# Recognition of a septum formation-related domain by a helical minibinder

The target was a septum formation-related domain-containing protein from Actinomycetes, possibly represented here by a single domain. The binder was a helical miniprotein of 83 residues.

Target sequence: MTPQRLQTLWWSWASSAAPGQSPVEDATGQYCGDSQPFGVWLVAGTASGTADRHCQVPAALPLAGPAAAQVTKDQNDCAAFLAAAKGEVLLDGKPVQLEKMEPTKITYETEQGSKEGFSCGLWFRANPLSPGQHTLTLRGSSGSFANEVNYDLAVVKL

Starting binder: VRRFSRAFRRQARRFLELYDSGPSPDELRLARDQFIFTLEQLAERDGVSKDFDLDALERMDPDDLHDLLRRHDAIDRFADAAR

Predicted complex (target, then binder):
């Protein structure tokens, strides 16, 4: 899956939920499975602060998500966000390599309809997890943006 | 409930789009499995006011699921237009 496609799927997933039900706003993880794209399981940071989430995840699906991500109208704004971006992803307490995704034009779905923008950030991908309990930590910052999400993942065989 | 939730309807339309895109048999089966997983989570969280028998859905192959979801999508579009 290309960086453009991953970022398109993710922003569509994050932006198309009803108010208060988006995966970014989700205080507990109860909405983590809503409207997931097929073939991957997405995870989300938060707009600010911290969140502790519990989520059931299908075992057969690779995981993906951002430590720090933004979509902007102006490509230079996304480049500035990325240049200042820092991130860390821990899977079962172990660091996962981050992919630096340069500003890429995307068209993504929102509750209000289709939008265009430039998406960029520090992203991770992981192979499908074994059934059972796992932990996933997403940390990221850029400028005044900062977030940390701690997932308890219950991975379930399909 | 007279209509499916927004989350369900969106997943159903995504499945229909995937089906029409000509996926591999493995991709299609995984998508079917993932759709049923999502439906089970929605039923658990939101209660069991669904028009679907979850046990029957679990046994459907992707073609049967496609035909079922196509019929429900047409009903939903008609109901939206009538509002």
């Amino acid at each position: 899956m290309t960086p453009q496609r991953l970022q398109t799927l993710w922003w569509s997933w994050a932006s198309s939920a009803a108010p208060g039900q988006s995966p970014v706003e989700d205080a507990t993880g109860q909405y983590c499975g809503d409207s997931q794209p097929f073939g991957v399981w997405l995870v989300a940071g938060t707009a600010s602060g911290t969140a502790d989430r519990h989520c059931q995840v299908p075992a057969a699906l690779p995981l993906a998500g951002p430590a720090a991500a933004q979509v902007t109208k102006d490509q230079n704004d996304c480049a500035a966000f990325l240049a200042a971006a820092k991130g860390e992803v821990l899977l079962d307490g172990k660091p996962v390599q981050l992919e630096k995704m340069e500003p890429t034009k995307i068209t993504y779905e929102t509750e209000q309809g289709s939008k265009e923008g430039f998406s960029c950030g520090l992203w991770f991908r992981a192979n499908p997890l074994s059934p059972g309990q796992h932990t996933l930590t997403l940390r990221g910052s850029s400028g005044s943006f900062a977030n940390e999400v701690n997932y308890d993942l219950a991975v379930v065989k399909l | 409930v007279r209509r499916f939730s927004r989350a369900f309807r969106r997943q159903a339309r995504r499945f229909l789009e995937l089906y029409d895109s000509g996926p591999s048999p493995d991709e299609l089966r995984l998508a079917r499995d993932q759709f049923i997983f999502t439906l089970e989570q929605l039923a658990e969280r939101d209660g069991v006011s669904k028009d679907f028998d979850l046990d029957a859905l679990e046994r459907m192959d992707p073609d049967d699921l496609h035909d079922l979801l196509r019929r429900h999508d047409a009903i939903d579009r008609f109901a939206d237009a009538a509002r």

The site consisted mainly of a target loop running from Q30 to V40, which offered backbone hydrogen-bonding groups and the aromatic ring of F38, and a neighbouring, largely nonpolar patch around W41, P58, L61 and L158. The binder approached with its first two helices. All structures and binding outcomes described here were computed rather than measured.

## 1. Q11K and A31I

Q11K with A31I left the binder's predicted hold on the target far looser than at the start. In helix 1, Q11 had rested against target S35 and hydrogen-bonded to the backbone of target Q36, while A31 in helix 2 had touched target F38.

The mutant could not be placed reliably, so its contacts were unknown. Lysine may have disrupted the hydrogen bond, or isoleucine crowded the ring. The starting design remained the running best.

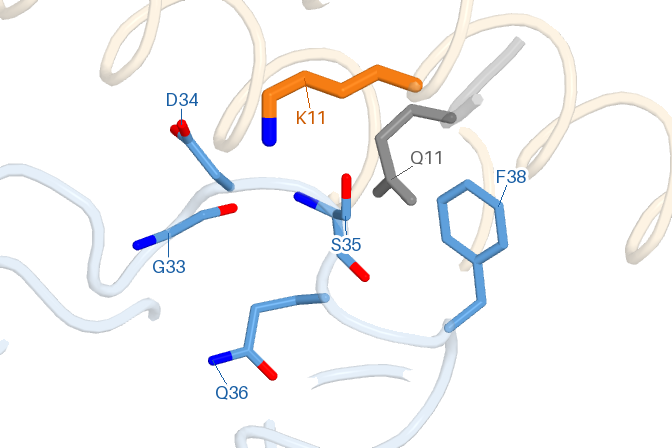
Q11K, overlaid on the earlier pose near target S35, Q36 and F38, with the old side chain gray, the new one orange and target residues blue. In every panel, a dashed line is a polar contact in that particular model; some don't hold up in repeat predictions, and the text doesn't count them.

## 2. L18Y and Q34F

Scoring L18Y with Q34F suggested much poorer binding. Position 18, in helix 1, met target F38 with either side chain. In helix 2, Q34 had hydrogen-bonded to the backbone of target P37 and G39, whereas phenylalanine simply lay against target Q36, F38, W41, P58 and L61.

A phenyl ring cannot replace an amide's hydrogen bonds, which plausibly explained the loss, although neither mutation was isolated. The pair was discarded.

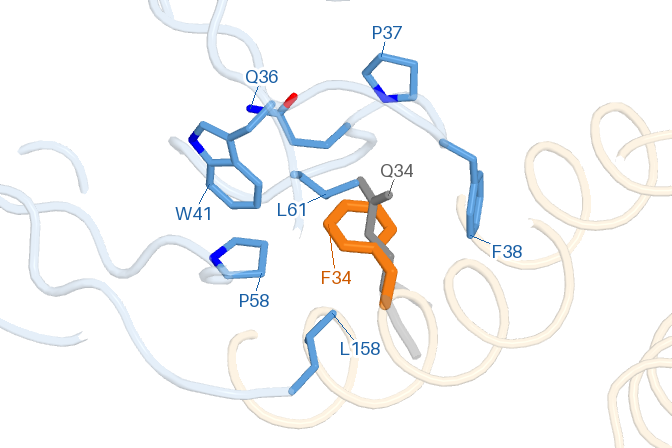
Q34F among target Q36, P37, F38, W41, P58 and L61.

## 3. Q41H

With Q41H, modelled target engagement was comparable to that of the running best. The helix 2 glutamine had only grazed target G33, W41 and Q56, and histidine only grazed target Q30. One marginal polar contact had apparently replaced another, and Q41 stayed.

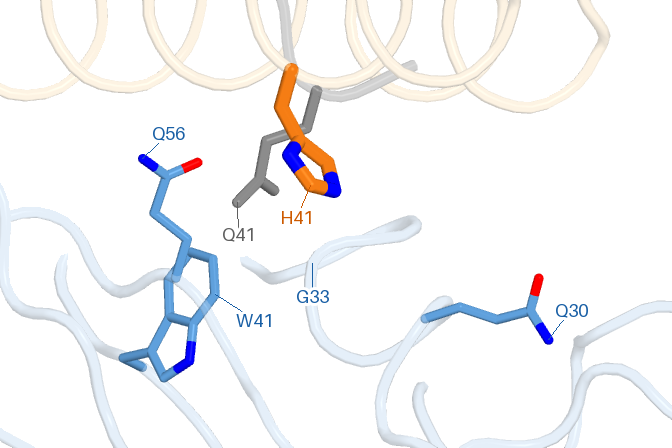
Q41H near target Q30, G33, W41 and Q56.

## 4. Q41L

No effect on affinity was expected from Q41L. Leucine settled against target Q56 more fully than glutamine had, but without evident benefit. Together with the histidine result, this suggested a tolerant position. The mutation was not kept.

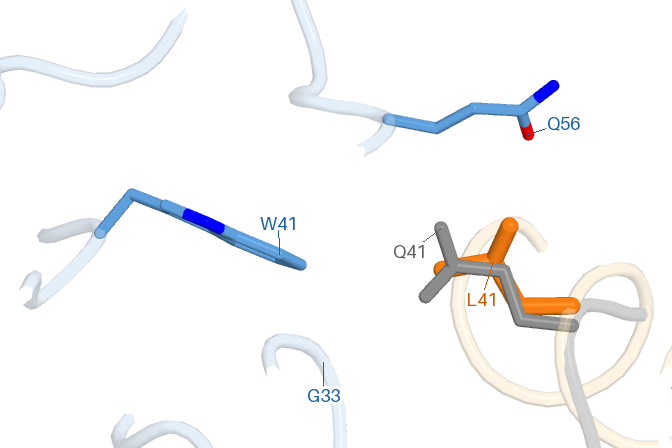
Q41L beside target G33, W41 and Q56.

## 5. R14P and L18P

R14P with L18P left the computed hold far looser. R14 had hydrogen-bonded to the backbone of target S35, and both original residues had touched target F38. P14 lay against target S35, Q36 and P37, while P18 made no lasting contact.

Nearby, binder Q11 exchanged its contacts with target S35 and Q36 for contact with D34. Proline lacks the backbone NH that sustains a helix, so distortion of helix 1 was a likely cause. Neither proline was retained.

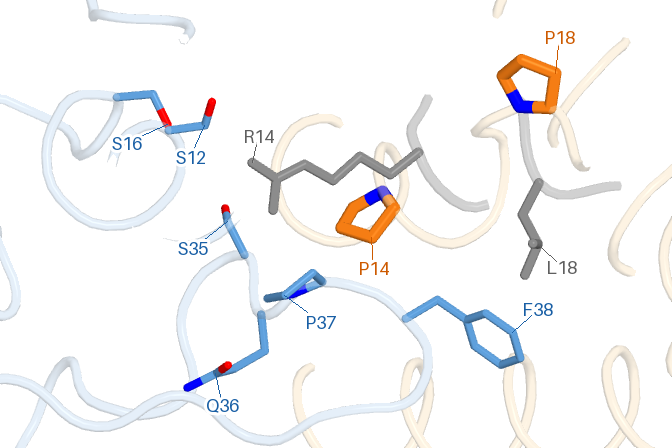
R14P and L18P with target S35, Q36, P37 and F38.

## 6. E44F

Scoring E44F suggested unchanged binding. Neither glutamate nor phenylalanine at this helix 2 position made persistent contact with the target, so the added nonpolar surface presumably had no partner. E44 stayed.

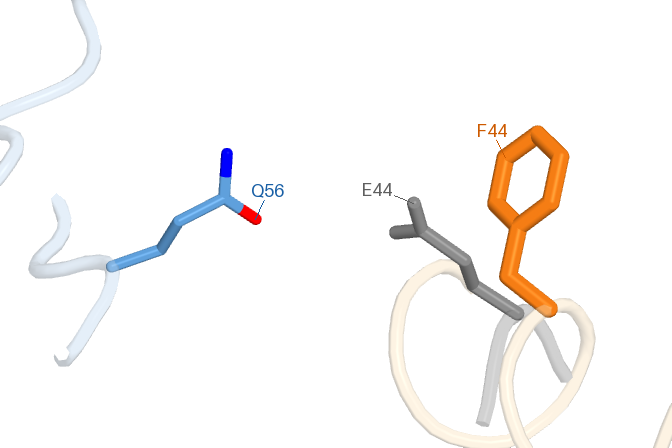
E44F shown with target Q56.

## 7. R6P and A31R

Predicted target engagement was greatly reduced by R6P with A31R. R6, in helix 1, had hydrogen-bonded to the backbone of target S16, and A31 had adjoined target F38.

No dependable bound arrangement emerged to explain the result. Proline could have disturbed the helix, and arginine could have been too large beside the ring. Both mutants that enlarged A31 had fared badly, though each carried another mutation. The running best was unchanged.

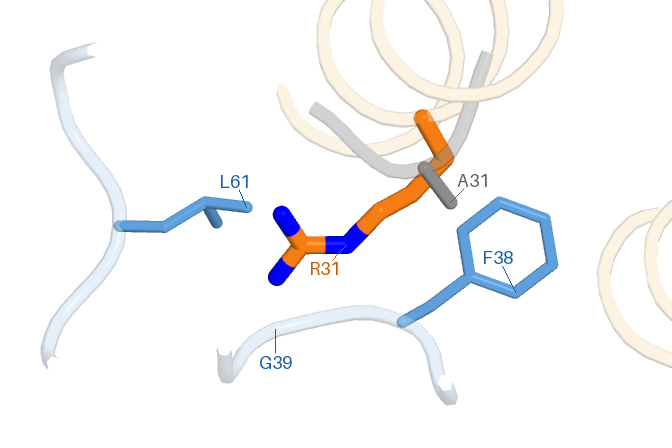
A31R near target F38, G39 and L61.

## 8. R14L

The expected effect of R14L on affinity was beneficial. Leucine gave up arginine's hydrogen bond to the backbone of target S35 but kept contact with target F38, and binder Q11 now bonded to that backbone instead. Binder R10 gained contact with target S35 and a salt bridge to target E109, while losing its bond to the backbone of target S16.

An uncharged, helix-friendly side chain able to reach the aromatic ring probably suited this position, with neighbours supplying the polar contacts. The mutant became the running best.

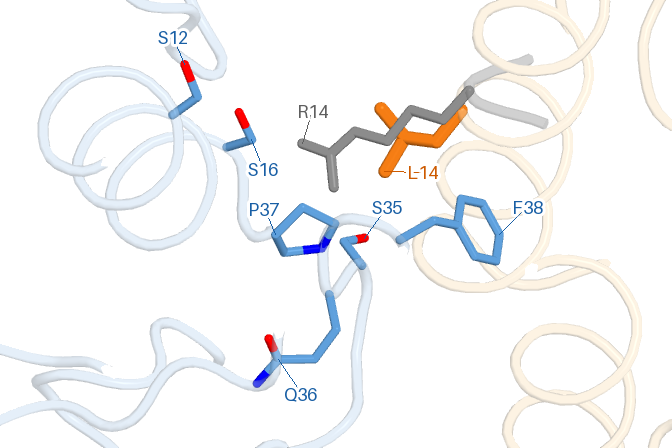
R14L with target S16, S35, Q36, P37 and F38.

## 9. R13N

R13N left the predicted hold about as it was. The short, neutral asparagine lost the salt bridge from helix 1 to target E109 and found no steady replacement. Binder F37 also lost contact with target V57. Surface salt bridges often contribute little because water competes for both charges, which may have applied here. R13 was retained.

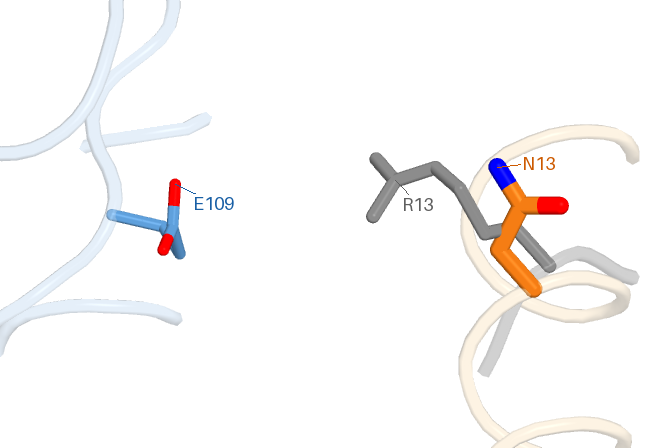
R13N and target E109.

## 10. R6Q and L14N

Scoring R6Q with L14N suggested poorer binding. In the running best, R6 lay against target A18 and paired with target E111, whereas glutamine merely brushed target S16 and A18. N14 still touched target F38, but presented a polar amide to the ring.

The salt bridges to target E109 also disappeared, as did the bond from binder Q11 to target S35. Either mutation could have been responsible, and both were dropped.

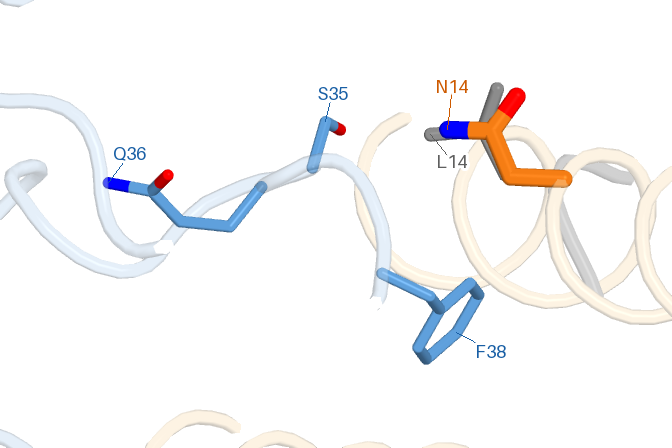
L14N beside target S35, Q36 and F38.

## 11. Q11H

Computed engagement with Q11H was comparable to that of the running best. Histidine preserved the packing against target S35 and F38 and the hydrogen bond to the backbone of Q36. The bond to target S35 was lost, along with contact between binder F37 and target W41. The imidazole ring appeared an adequate substitute for the amide but offered no gain, so Q11 stayed.

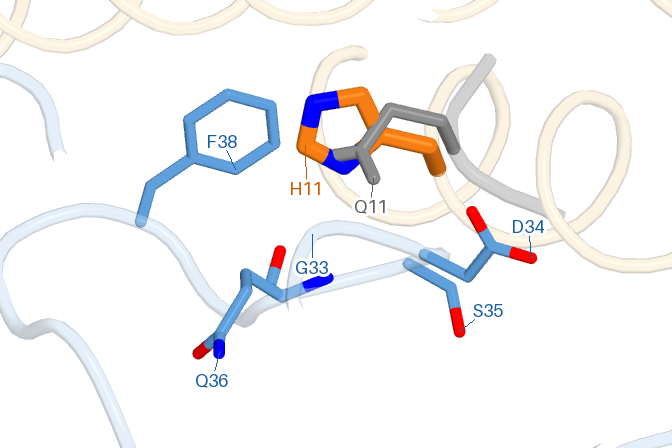
Q11H alongside target D34, S35, Q36 and F38.

## 12. T38I and L69F

The predicted effect of T38I with L69F on affinity was beneficial. In helix 2, T38 had scarcely reached target G33, whereas isoleucine rested against target W41. Position 69, in helix 4, had no stable target contact in either form. New hydrogen bonds joined binder R3 to target Y31, and binder R6 and Q34 to the backbones of target S16 and V40, respectively.

Added hydrocarbon beside the tryptophan was the simplest explanation, though an indirect contribution from L69F could not be excluded. Both mutations entered the running best.

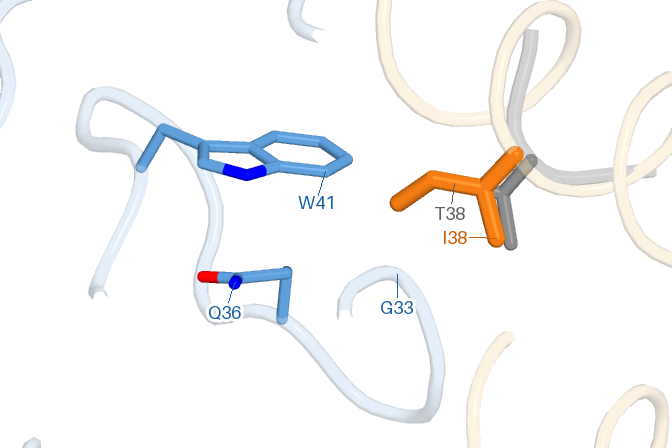
T38I with target G33, Q36 and W41.

## 13. A7N, L14I, F35Y and L42S

Together, A7N, L14I, F35Y and L42S left the modelled hold far looser. In helix 1, N7 turned a faint contact with target D34 into a hydrogen bond, and I14 kept target S35 but lost F38. In helix 2, Y35 lost the contact that phenylalanine had made with target F38, while position 42 remained at the fringe of target D34.

Binder Q11 also left target F38, although L30 now reached it. Disrupted packing around that ring probably outweighed the new bond, but no single mutation could be blamed. None was kept.

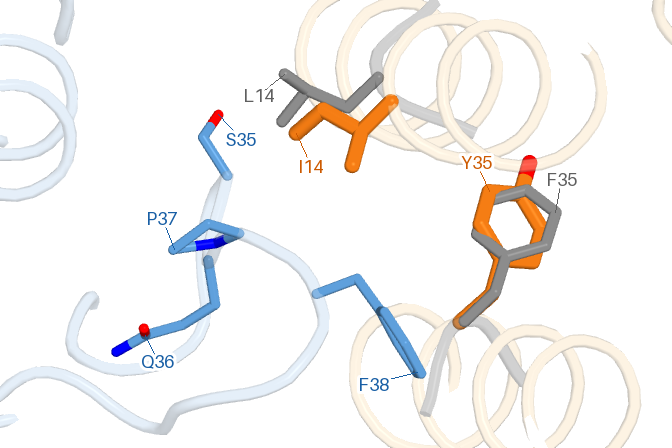
L14I and F35Y with target S35, Q36, P37 and F38.

## 14. R3Q, L18Y, A43V and F78L

Scoring R3Q, L18Y, A43V and F78L together suggested better binding. R3, in helix 1, had hydrogen-bonded to target Q30 and Y31, while glutamine only skimmed target Q21 and Y31. Y18 maintained contact with target F38. Positions 43 and 78, in helices 2 and 5, made no regular target contact before or after.

These contacts did not explain the gain. The tolerance of L18Y here did, however, point to Q34F as the likelier liability in mutant 2. All four mutations were carried forward.

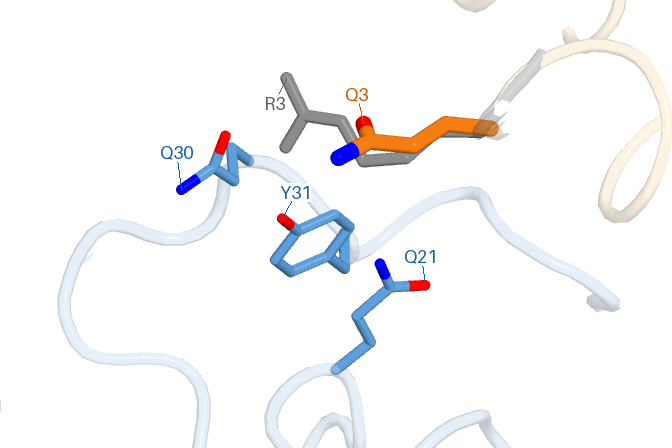
R3Q near target Q21, Q30 and Y31.

## 15. A7W and F37M

With A7W and F37M, predicted engagement fell far below that of the running best. Position 7 stayed marginal, brushing target S35 instead of D34. F37, in helix 2, had spanned target W41, Q56, V57, P58, V156 and L158, of which methionine retained only L158.

Binder Y18 and L30 gained contacts elsewhere, while R6 and Q11 lost some. A flexible chain probably could not replace the broad ring, although tryptophan may also have contributed. The pair was discarded.

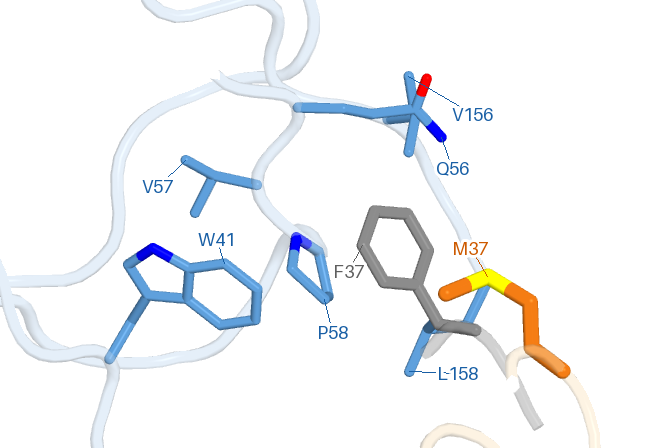
F37M with target W41, Q56, V57, P58, V156 and L158.

## The resulting design and the target's preferences

Mutant 14 was the best overall, with far better predicted binding than the start and a confidently modelled interface. It carried R3Q, R14L, L18Y, T38I, A43V, L69F and F78L.

Final binder: VRQFSRAFRRQARLFLEYYDSGPSPDELRLARDQFIFILEQLVERDGVSKDFDLDALERMDPDDLHDLFRRHDAIDRLADAAR

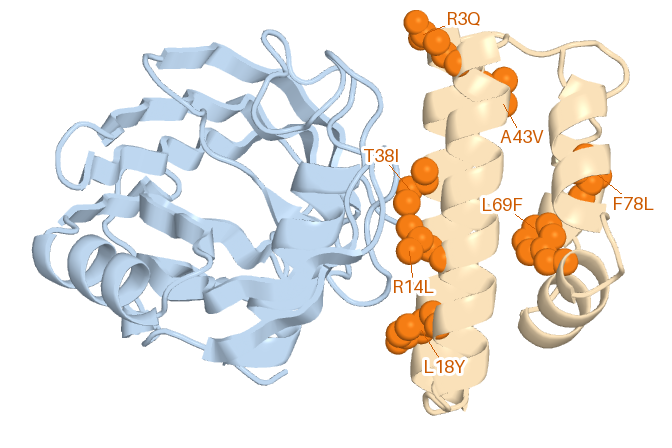
The final complex, with the target pale blue, the binder pale orange and side chains that differ from the start as orange spheres.

The predictions favoured a largely nonpolar enclosure for target F38, formed by binder L14, F15, Y18, F35 and the small A31. Only R14L showed a benefit in isolation. Around target W41, they favoured a broad aromatic ring at binder position 37 and, probably, a branched hydrocarbon at 38.

Polar side chains completed the modelled interface. Binder Q11 and Q34 bonded to the target loop's backbone, R6 and R10 engaged target S16, and R45 paired with target D34. Histidine could serve at binder position 11, while the substitutions at 13, 41 and 44 made little difference.

On the evidence of combined mutations, the predictions argued against prolines in helix 1, bulky residues at 31, loss of the amide at 34 or the ring at 37, and changes that loosened the packing around target F38.